User: The target is a CHRD domain-containing protein from an Actinomycetes bacterium.

Target sequence: MSVSSGEKGERMHRRSLLAATVLAALATVGTAGARPDGGDQGTMCVHNTRLVAANETTGSTSTAKGHAQIKVQNDGAIQWKVFVLNRDGETFFAGHVHVGLVGVAGPVVLPLHLGPATTARQIRDRGESSASTTLGAAICTNPSNYYVNYHTTAFPGGAIRGQLG

Starting binder: MKYRLVAEASGLTLNQIKEIARAAAKEAGVDLIIDLDDDDDDPLLATIYFEDGDDTIGKFEVYKNDDGTATVYFKLPV

Here is the predicted structure of the unmutated complex.
Amino acid sequence: MSVSSGEKGERMHRRSLLAATVLAALATVGTAGARPDGGDQGTMCVHNTRLVAANETTGSTSTAKGHAQIKVQNDGAIQWKVFVLNRDGETFFAGHVHVGLVGVAGPVVLPLHLGPATTARQIRDRGESSASTTLGAAICTNPSNYYVNYHTTAFPGGAIRGQLG
Amino acid sequence: MKYRLVAEASGLTLNQIKEIARAAAKEAGVDLIIDLDDDDDDPLLATIYFEDGDDTIGKFEVYKNDDGTATVYFKLPV
């Protein structure tokens, strides 16, 4: 047994154990299979990111966590699905896509559709925009230049954040 | 992050898929976040994230089938 396995070693073990356990379980129920990811028809790119306070530049101590999917269609439409678990009832008032590399705060390039400010424990933000004919392609070409974030009254510059690439 | 499809299974109920996720998360020592999708125009029923601290180490995407069963897609980050 490797004592040098620290957090990184245990994390890799957990991922391998997760995969083995899921594969075994799926093989015993239903019609199971494995296939290569062939991509989505009509879709230029899909990017998923985890939204956490540690990725923000604001010194955020938010305990909320989120997941965002940005999907860019071949016609340039940008679709998003965001879920935020807001366990401590923070006041969320906005969500955006920004241009900015890791560790850099940059301007908004796409307002998302959070709606009215909310303290809900589970927050969903789903929408589509065709306002820009070029942003989708830019995201697909250089997704690491862009991030998704959400803003709270405690952290108006951003509470939780994830890069698209 | 990008995901790679690793496995899929059809003919399940959402509840069966949730129980598989819970058992696998317990065995691996990781947490779950379950995002149930209630948009009638989207066949996606749920996304279930496997969480190790601040990291996502896998997910299920669960889609409804025409016969009322579901298909689960198991994806890992690349």

Reply: All structures and binding effects here are computed rather than measured, so they may be mistaken.

User: If the G29M variant were built, would it beat the starting binder?

Reply: Probably not; they are predicted to be even. Methionine adds a flexible, nonpolar side chain to a binder loop, but neither version has a reliable placement on the target. The starting binder stays as the current lead.

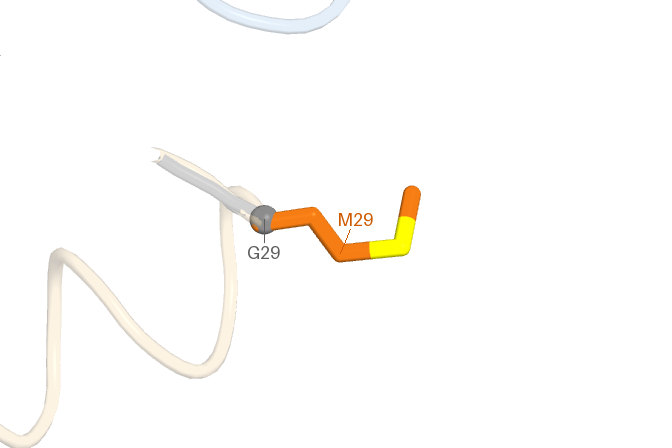
G29M, with the old binder overlaid on the new pose, the old side chain gray and the new orange; target residues would be blue, but none is close enough to show. Throughout, dashed lines are the polar contacts of just the one model drawn; the text goes by what most predictions agree on, which may be fewer bonds.

User: Should E61L be avoided?

Reply: Not necessarily; it is predicted to be neutral. Leucine removes a negative charge from the binder's fourth strand, but the binding pose is uncertain with either residue.

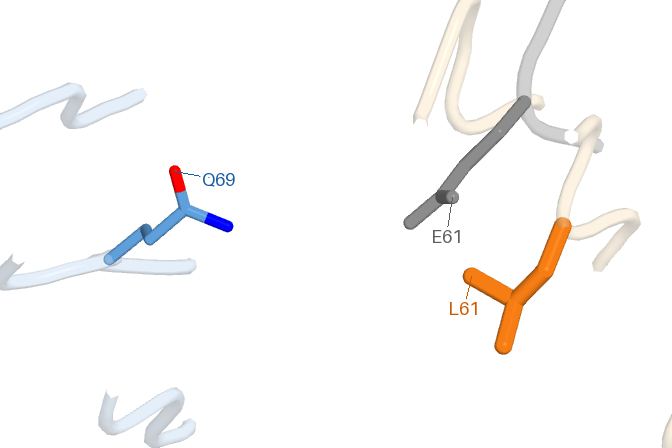
E61L, shown with target Q69.

User: Would you keep F50W or drop it?

Reply: Either way; predicted binding doesn't shift, so the lead stands. Tryptophan enlarges an aromatic side chain on the binder's third strand without giving it a definite place to dock.

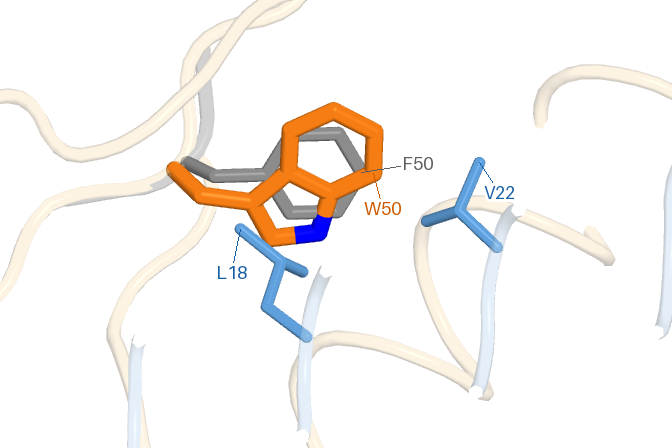
F50W, shown with target L18 and V22.

User: If I20L/E27Q/L44Y/I57L were adopted, would it be worth keeping?

Reply: Not especially; computed binding barely changes. The mutations reshape nonpolar side chains in the binder's first helix and fourth strand, neutralize a helix charge and put an aromatic ring in a loop. The pose remains unresolved, and their separate effects are unknown.

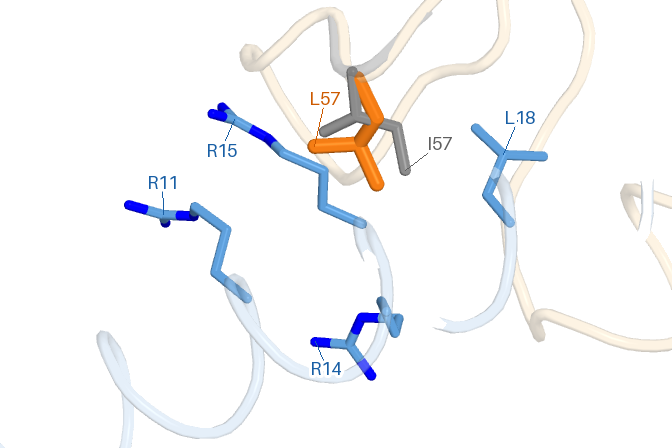
I57L, with the old binder overlaid on the new pose, shown with target R11, R14, R15 and L18.

User: Does K2P push affinity up or down?

Reply: Neither, according to the prediction. Proline removes a positive charge and a backbone hydrogen-bond donor from the binder's first strand, but there is no dependable interface against which to judge that loss.

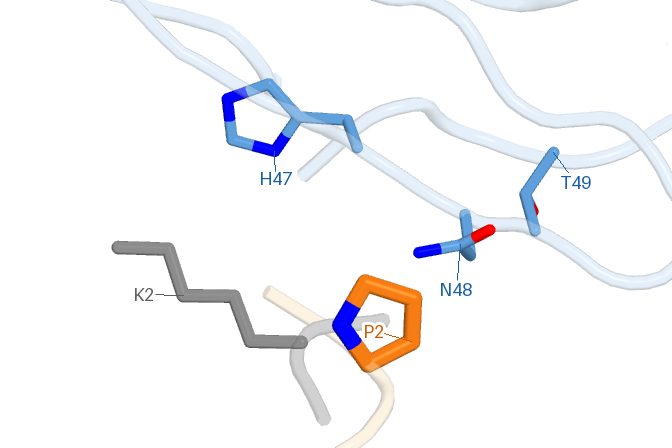
K2P, shown with target H47, N48 and T49.

User: Would a G53I variant outdo the current lead?

Reply: Probably not; the prediction puts them level. Replacing glycine with a branched side chain restricts how this binder loop can bend, yet the placement is doubtful both before and after.

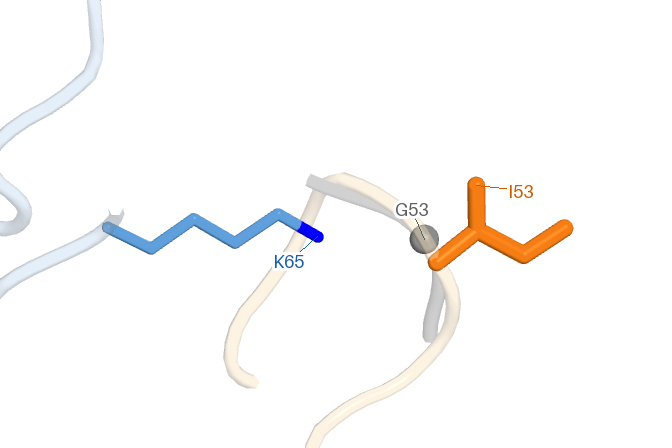
G53I, shown with target K65.

User: Is G29D a mutation to avoid?

Reply: Not particularly; its computed effect is neutral. An acid at this loop position does no more than methionine to settle the binder on the target.

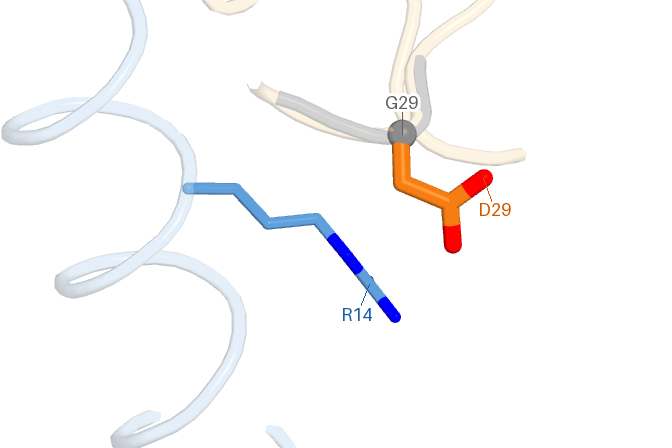
G29D, with the old binder overlaid on the new pose, shown with target R14.

User: Keep D35N, or drop it?

Reply: It makes no real difference to predicted binding, so the lead stays. Asparagine preserves the size of this residue on the binder's second strand while removing its charge. Neither form yields trustworthy contacts.

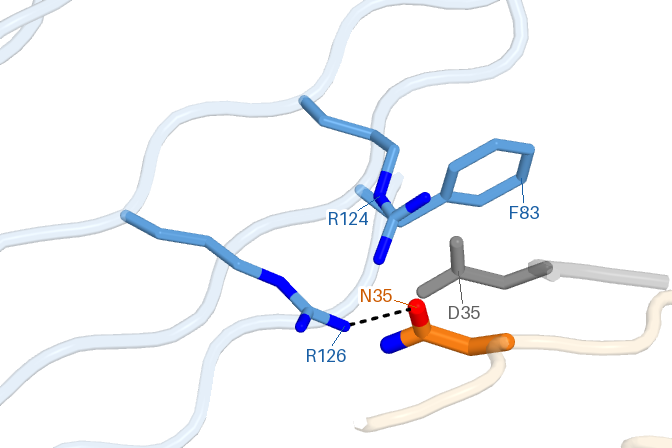
D35N, shown with target F83, R124 and R126.

User: Would E51N be worth adopting for binding?

Reply: Not especially; expected binding is about the same. This side chain on the binder's third strand becomes shorter and uncharged, and where the binder sits remains an open question.

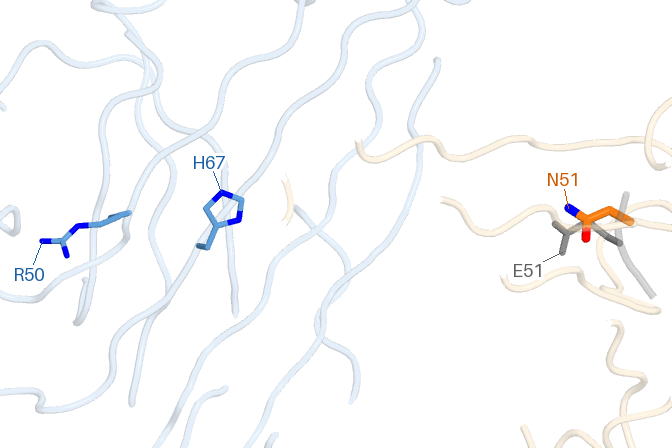
E51N, shown with target R50 and H67.

User: Which way does I57T move affinity?

Reply: Neither way, as modelled. Threonine keeps isoleucine's branching on the binder's fourth strand but is smaller and more polar. Without a settled pose, the result says little about which chemistry belongs here.

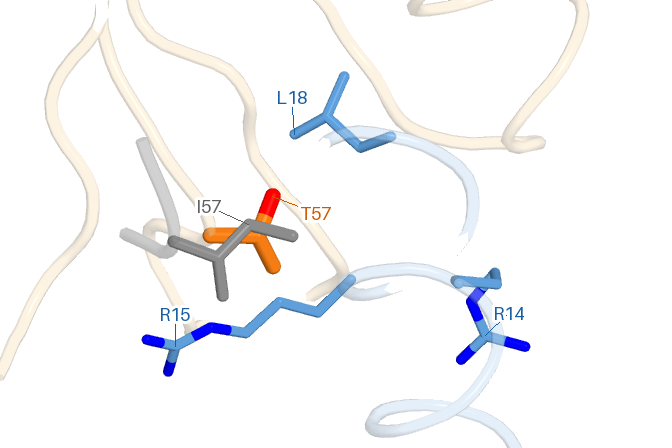
I57T, shown with target R14, R15 and L18.

User: Supposing D52T were made, would it bind better than the current lead?

Reply: Probably not; a tie is predicted. Threonine generally suits strands better than aspartate does, but this swap on the binder's third strand produces no convincing docking arrangement.

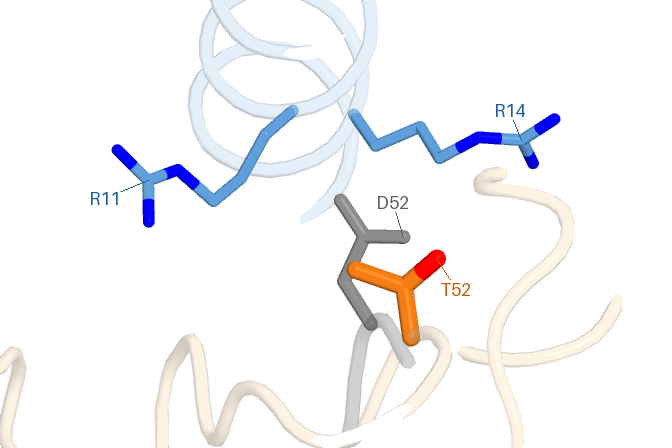
D52T, shown with target R11 and R14.

User: Should I steer clear of A28S?

Reply: Not necessarily; predicted binding holds steady. Serine adds a small hydroxyl group to the binder's first helix, and the pose is as uncertain as before.

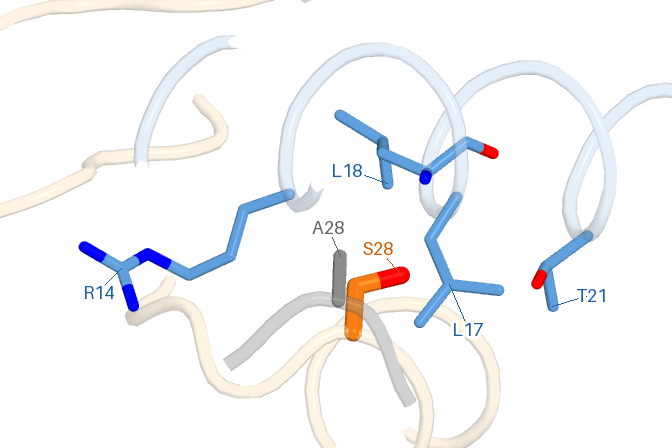
A28S, shown with target R14, L17, L18 and T21.

User: Would you hold on to P77K or discard it?

Reply: Either would do; computed binding is about equal, and the lead stands. Lysine brings charge and backbone freedom to the binder's fifth strand, but no target partner can be assigned to either residue.

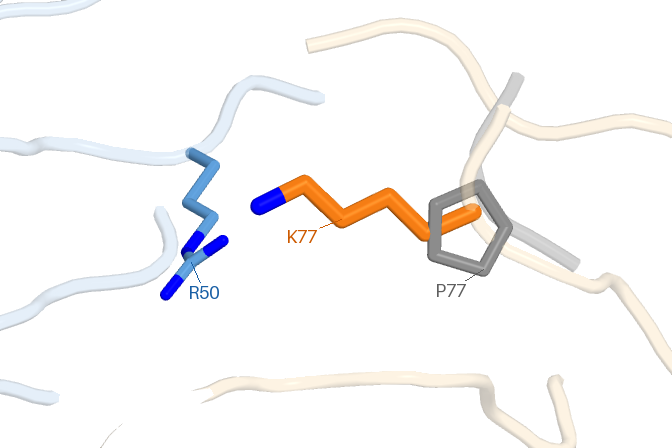
P77K, with the old binder overlaid on the new pose, shown with target R50.

User: If L12I went in, would it earn its place?

Reply: Not really; predicted binding hardly moves. The mutation only shifts the branch point of a nonpolar side chain on the binder's first strand, and the binder still lacks a clear position.

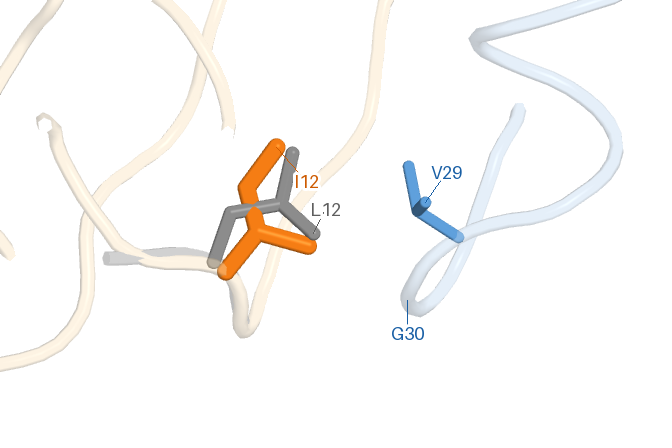
L12I, shown with target V29 and G30.

User: Does I33M raise or lower affinity?

Reply: It raises predicted affinity, and this variant becomes the current lead. With isoleucine on its second strand, the binder has no reliable pose. With methionine it has one, and M33 rests against H67, F83 and L85 on the target's strands.

Both side chains are nonpolar, so the difference is probably shape. Isoleucine branches next to the backbone, whereas methionine is longer and more flexible, which may let it fit among the target's rings and leucine.

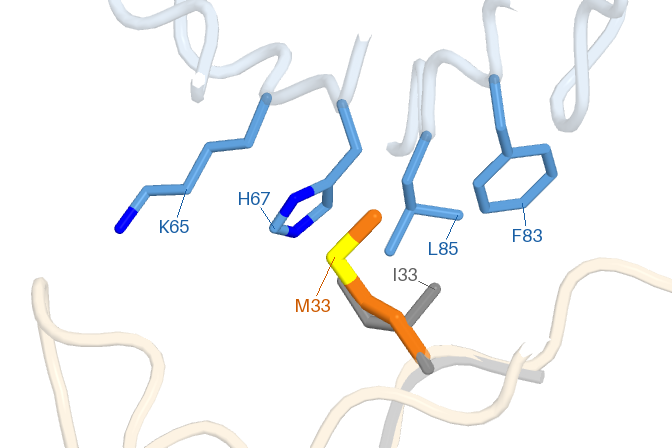
I33M, shown with target K65, H67, F83 and L85.

User: If F74E were added, would the variant beat the current lead?

Reply: Very unlikely; it is predicted to fall far short. In the lead, F74 on the binder's fifth strand lies against L18, A19 and V22, a nonpolar stretch of target helix. With glutamate, the whole pose becomes uncertain again.

The likely reason is that an aromatic ring covers this greasy surface well, while a carboxylate would have to shed water with no opposite charge to compensate. F74 stays.

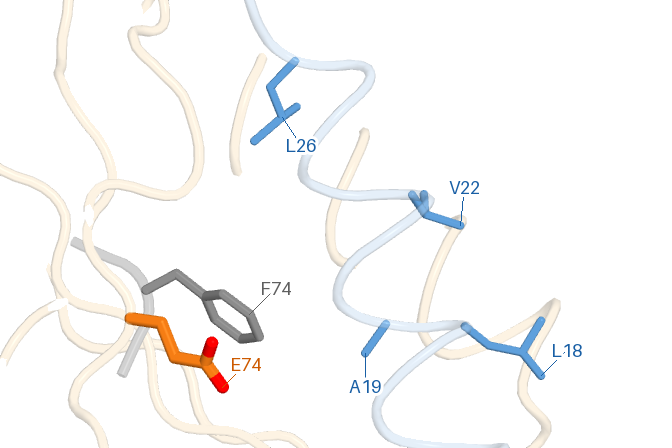
F74E, shown with target L18, A19, V22 and L26.

User: Should E8R be avoided?

Reply: No, it boosts predicted binding and joins I33M in the current lead. On the binder's first strand, E8 only grazes target T31, while R8 brushes A34, R35 and D37 of the target.

Arginine's reach and positive charge might suit the acidic D37, but R35 is positive too, and no salt bridge appears. Such faint contacts don't clearly explain the gain.

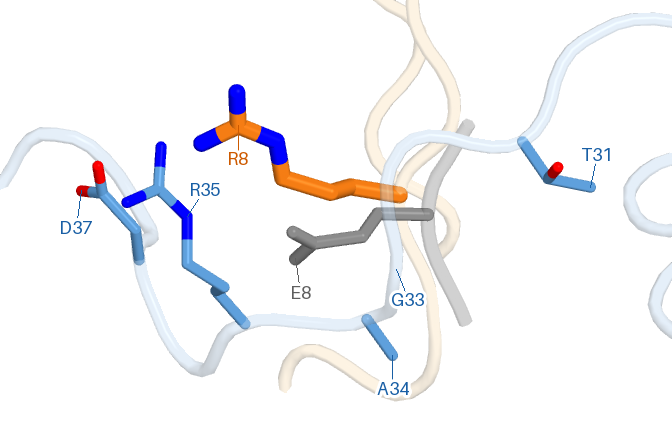
E8R, shown with target T31, G33, A34, R35 and D37.

User: Would you keep L5Y/T47D/E51D/K75Y or drop it?

Reply: Keep it; predicted binding improves, and all four mutations enter the current lead. On the binder's third strand, T47 has no consistent partner, whereas D47 forms a salt bridge with target K81. The shorter D51 retains E51's salt bridge to target R50 and hydrogen bond to target H67, and also nestles against R50.

On the binder's fifth strand, Y75 donates or accepts a hydrogen bond with target R35, where K75 makes no lasting contact. On the first strand, L5 leans on target D37, but Y5 has no stable contact with the target.

Elsewhere, binder R8 settles against target G33, and binder D52 gains a salt bridge to target R11. On the other side of the balance, binder T56 loses its hydrogen bond to target R50, and binder K59 comes close to the similarly charged target K81. Better pairing with the target's basic residues plausibly outweighs these costs, but no single mutation can be credited.

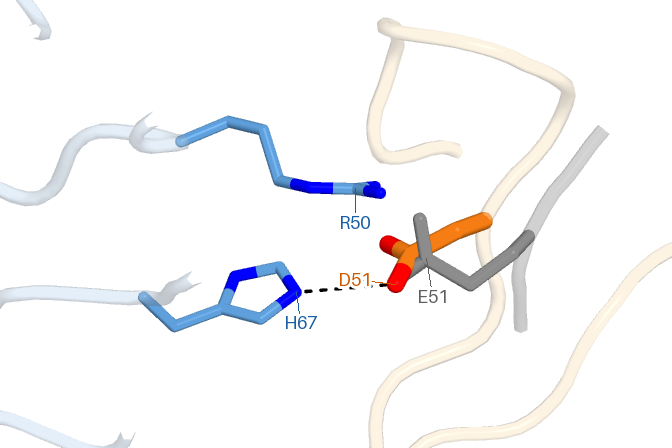
E51D, shown with target R50 and H67.

User: Which design is best overall?

Reply: The one carrying L5Y/E8R/I33M/T47D/E51D/K75Y. It is predicted to bind far better than the starting binder, and its modelled interface is well defined.

Final binder: MKYRYVARASGLTLNQIKEIARAAAKEAGVDLMIDLDDDDDDPLLADIYFDDGDDTIGKFEVYKNDDGTATVYFYLPV

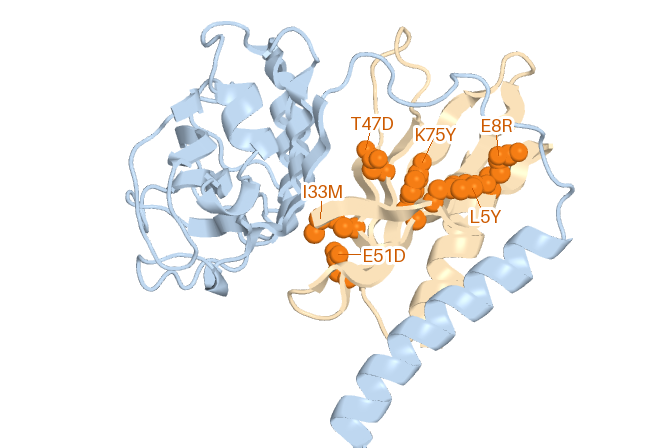
The final complex, with the target pale blue, the binder pale orange and the side chains that differ from the start as orange spheres.

User: What does this target want from a binder?

Reply: The predictions favor nonpolar side chains on two surfaces, with acids to meet the target's basic residues. On the target's strands, binder M33 contacts K65, H67, F83 and L85, and flexible methionine is preferred there to isoleucine. On the target's helix, binder F74 covers A19 and V22, and a large nonpolar ring is strongly preferred to glutamate. These two positions have the clearest support from single mutations.

Other binder residues extend the helix contact: A28, F50 and I57 meet target L18, F60 meets V22, V6 meets L23, and A9 meets L26. The backbone of binder M1 also hydrogen-bonds to the strand at target N48.

Among the acids, binder D35 pairs with target R124 and R126, D47 with K81, D51 with R50, D52 with R11 and R14, D54 with K65, and D55 with R11. Their individual worth is untested in a settled pose. Arginine is favored over glutamate at binder position 8, for unclear reasons, and binder Y75 supplies a hydrogen bond to target R35.

The predictions argue most strongly against an acid at binder position 74, facing the nonpolar helix. A positive charge near target K81, as with binder K59, may also be a liability. Finally, neutral results such as D35N and D52T come from a binder with no definite pose, so they should not be read as permission to give up those salt bridges.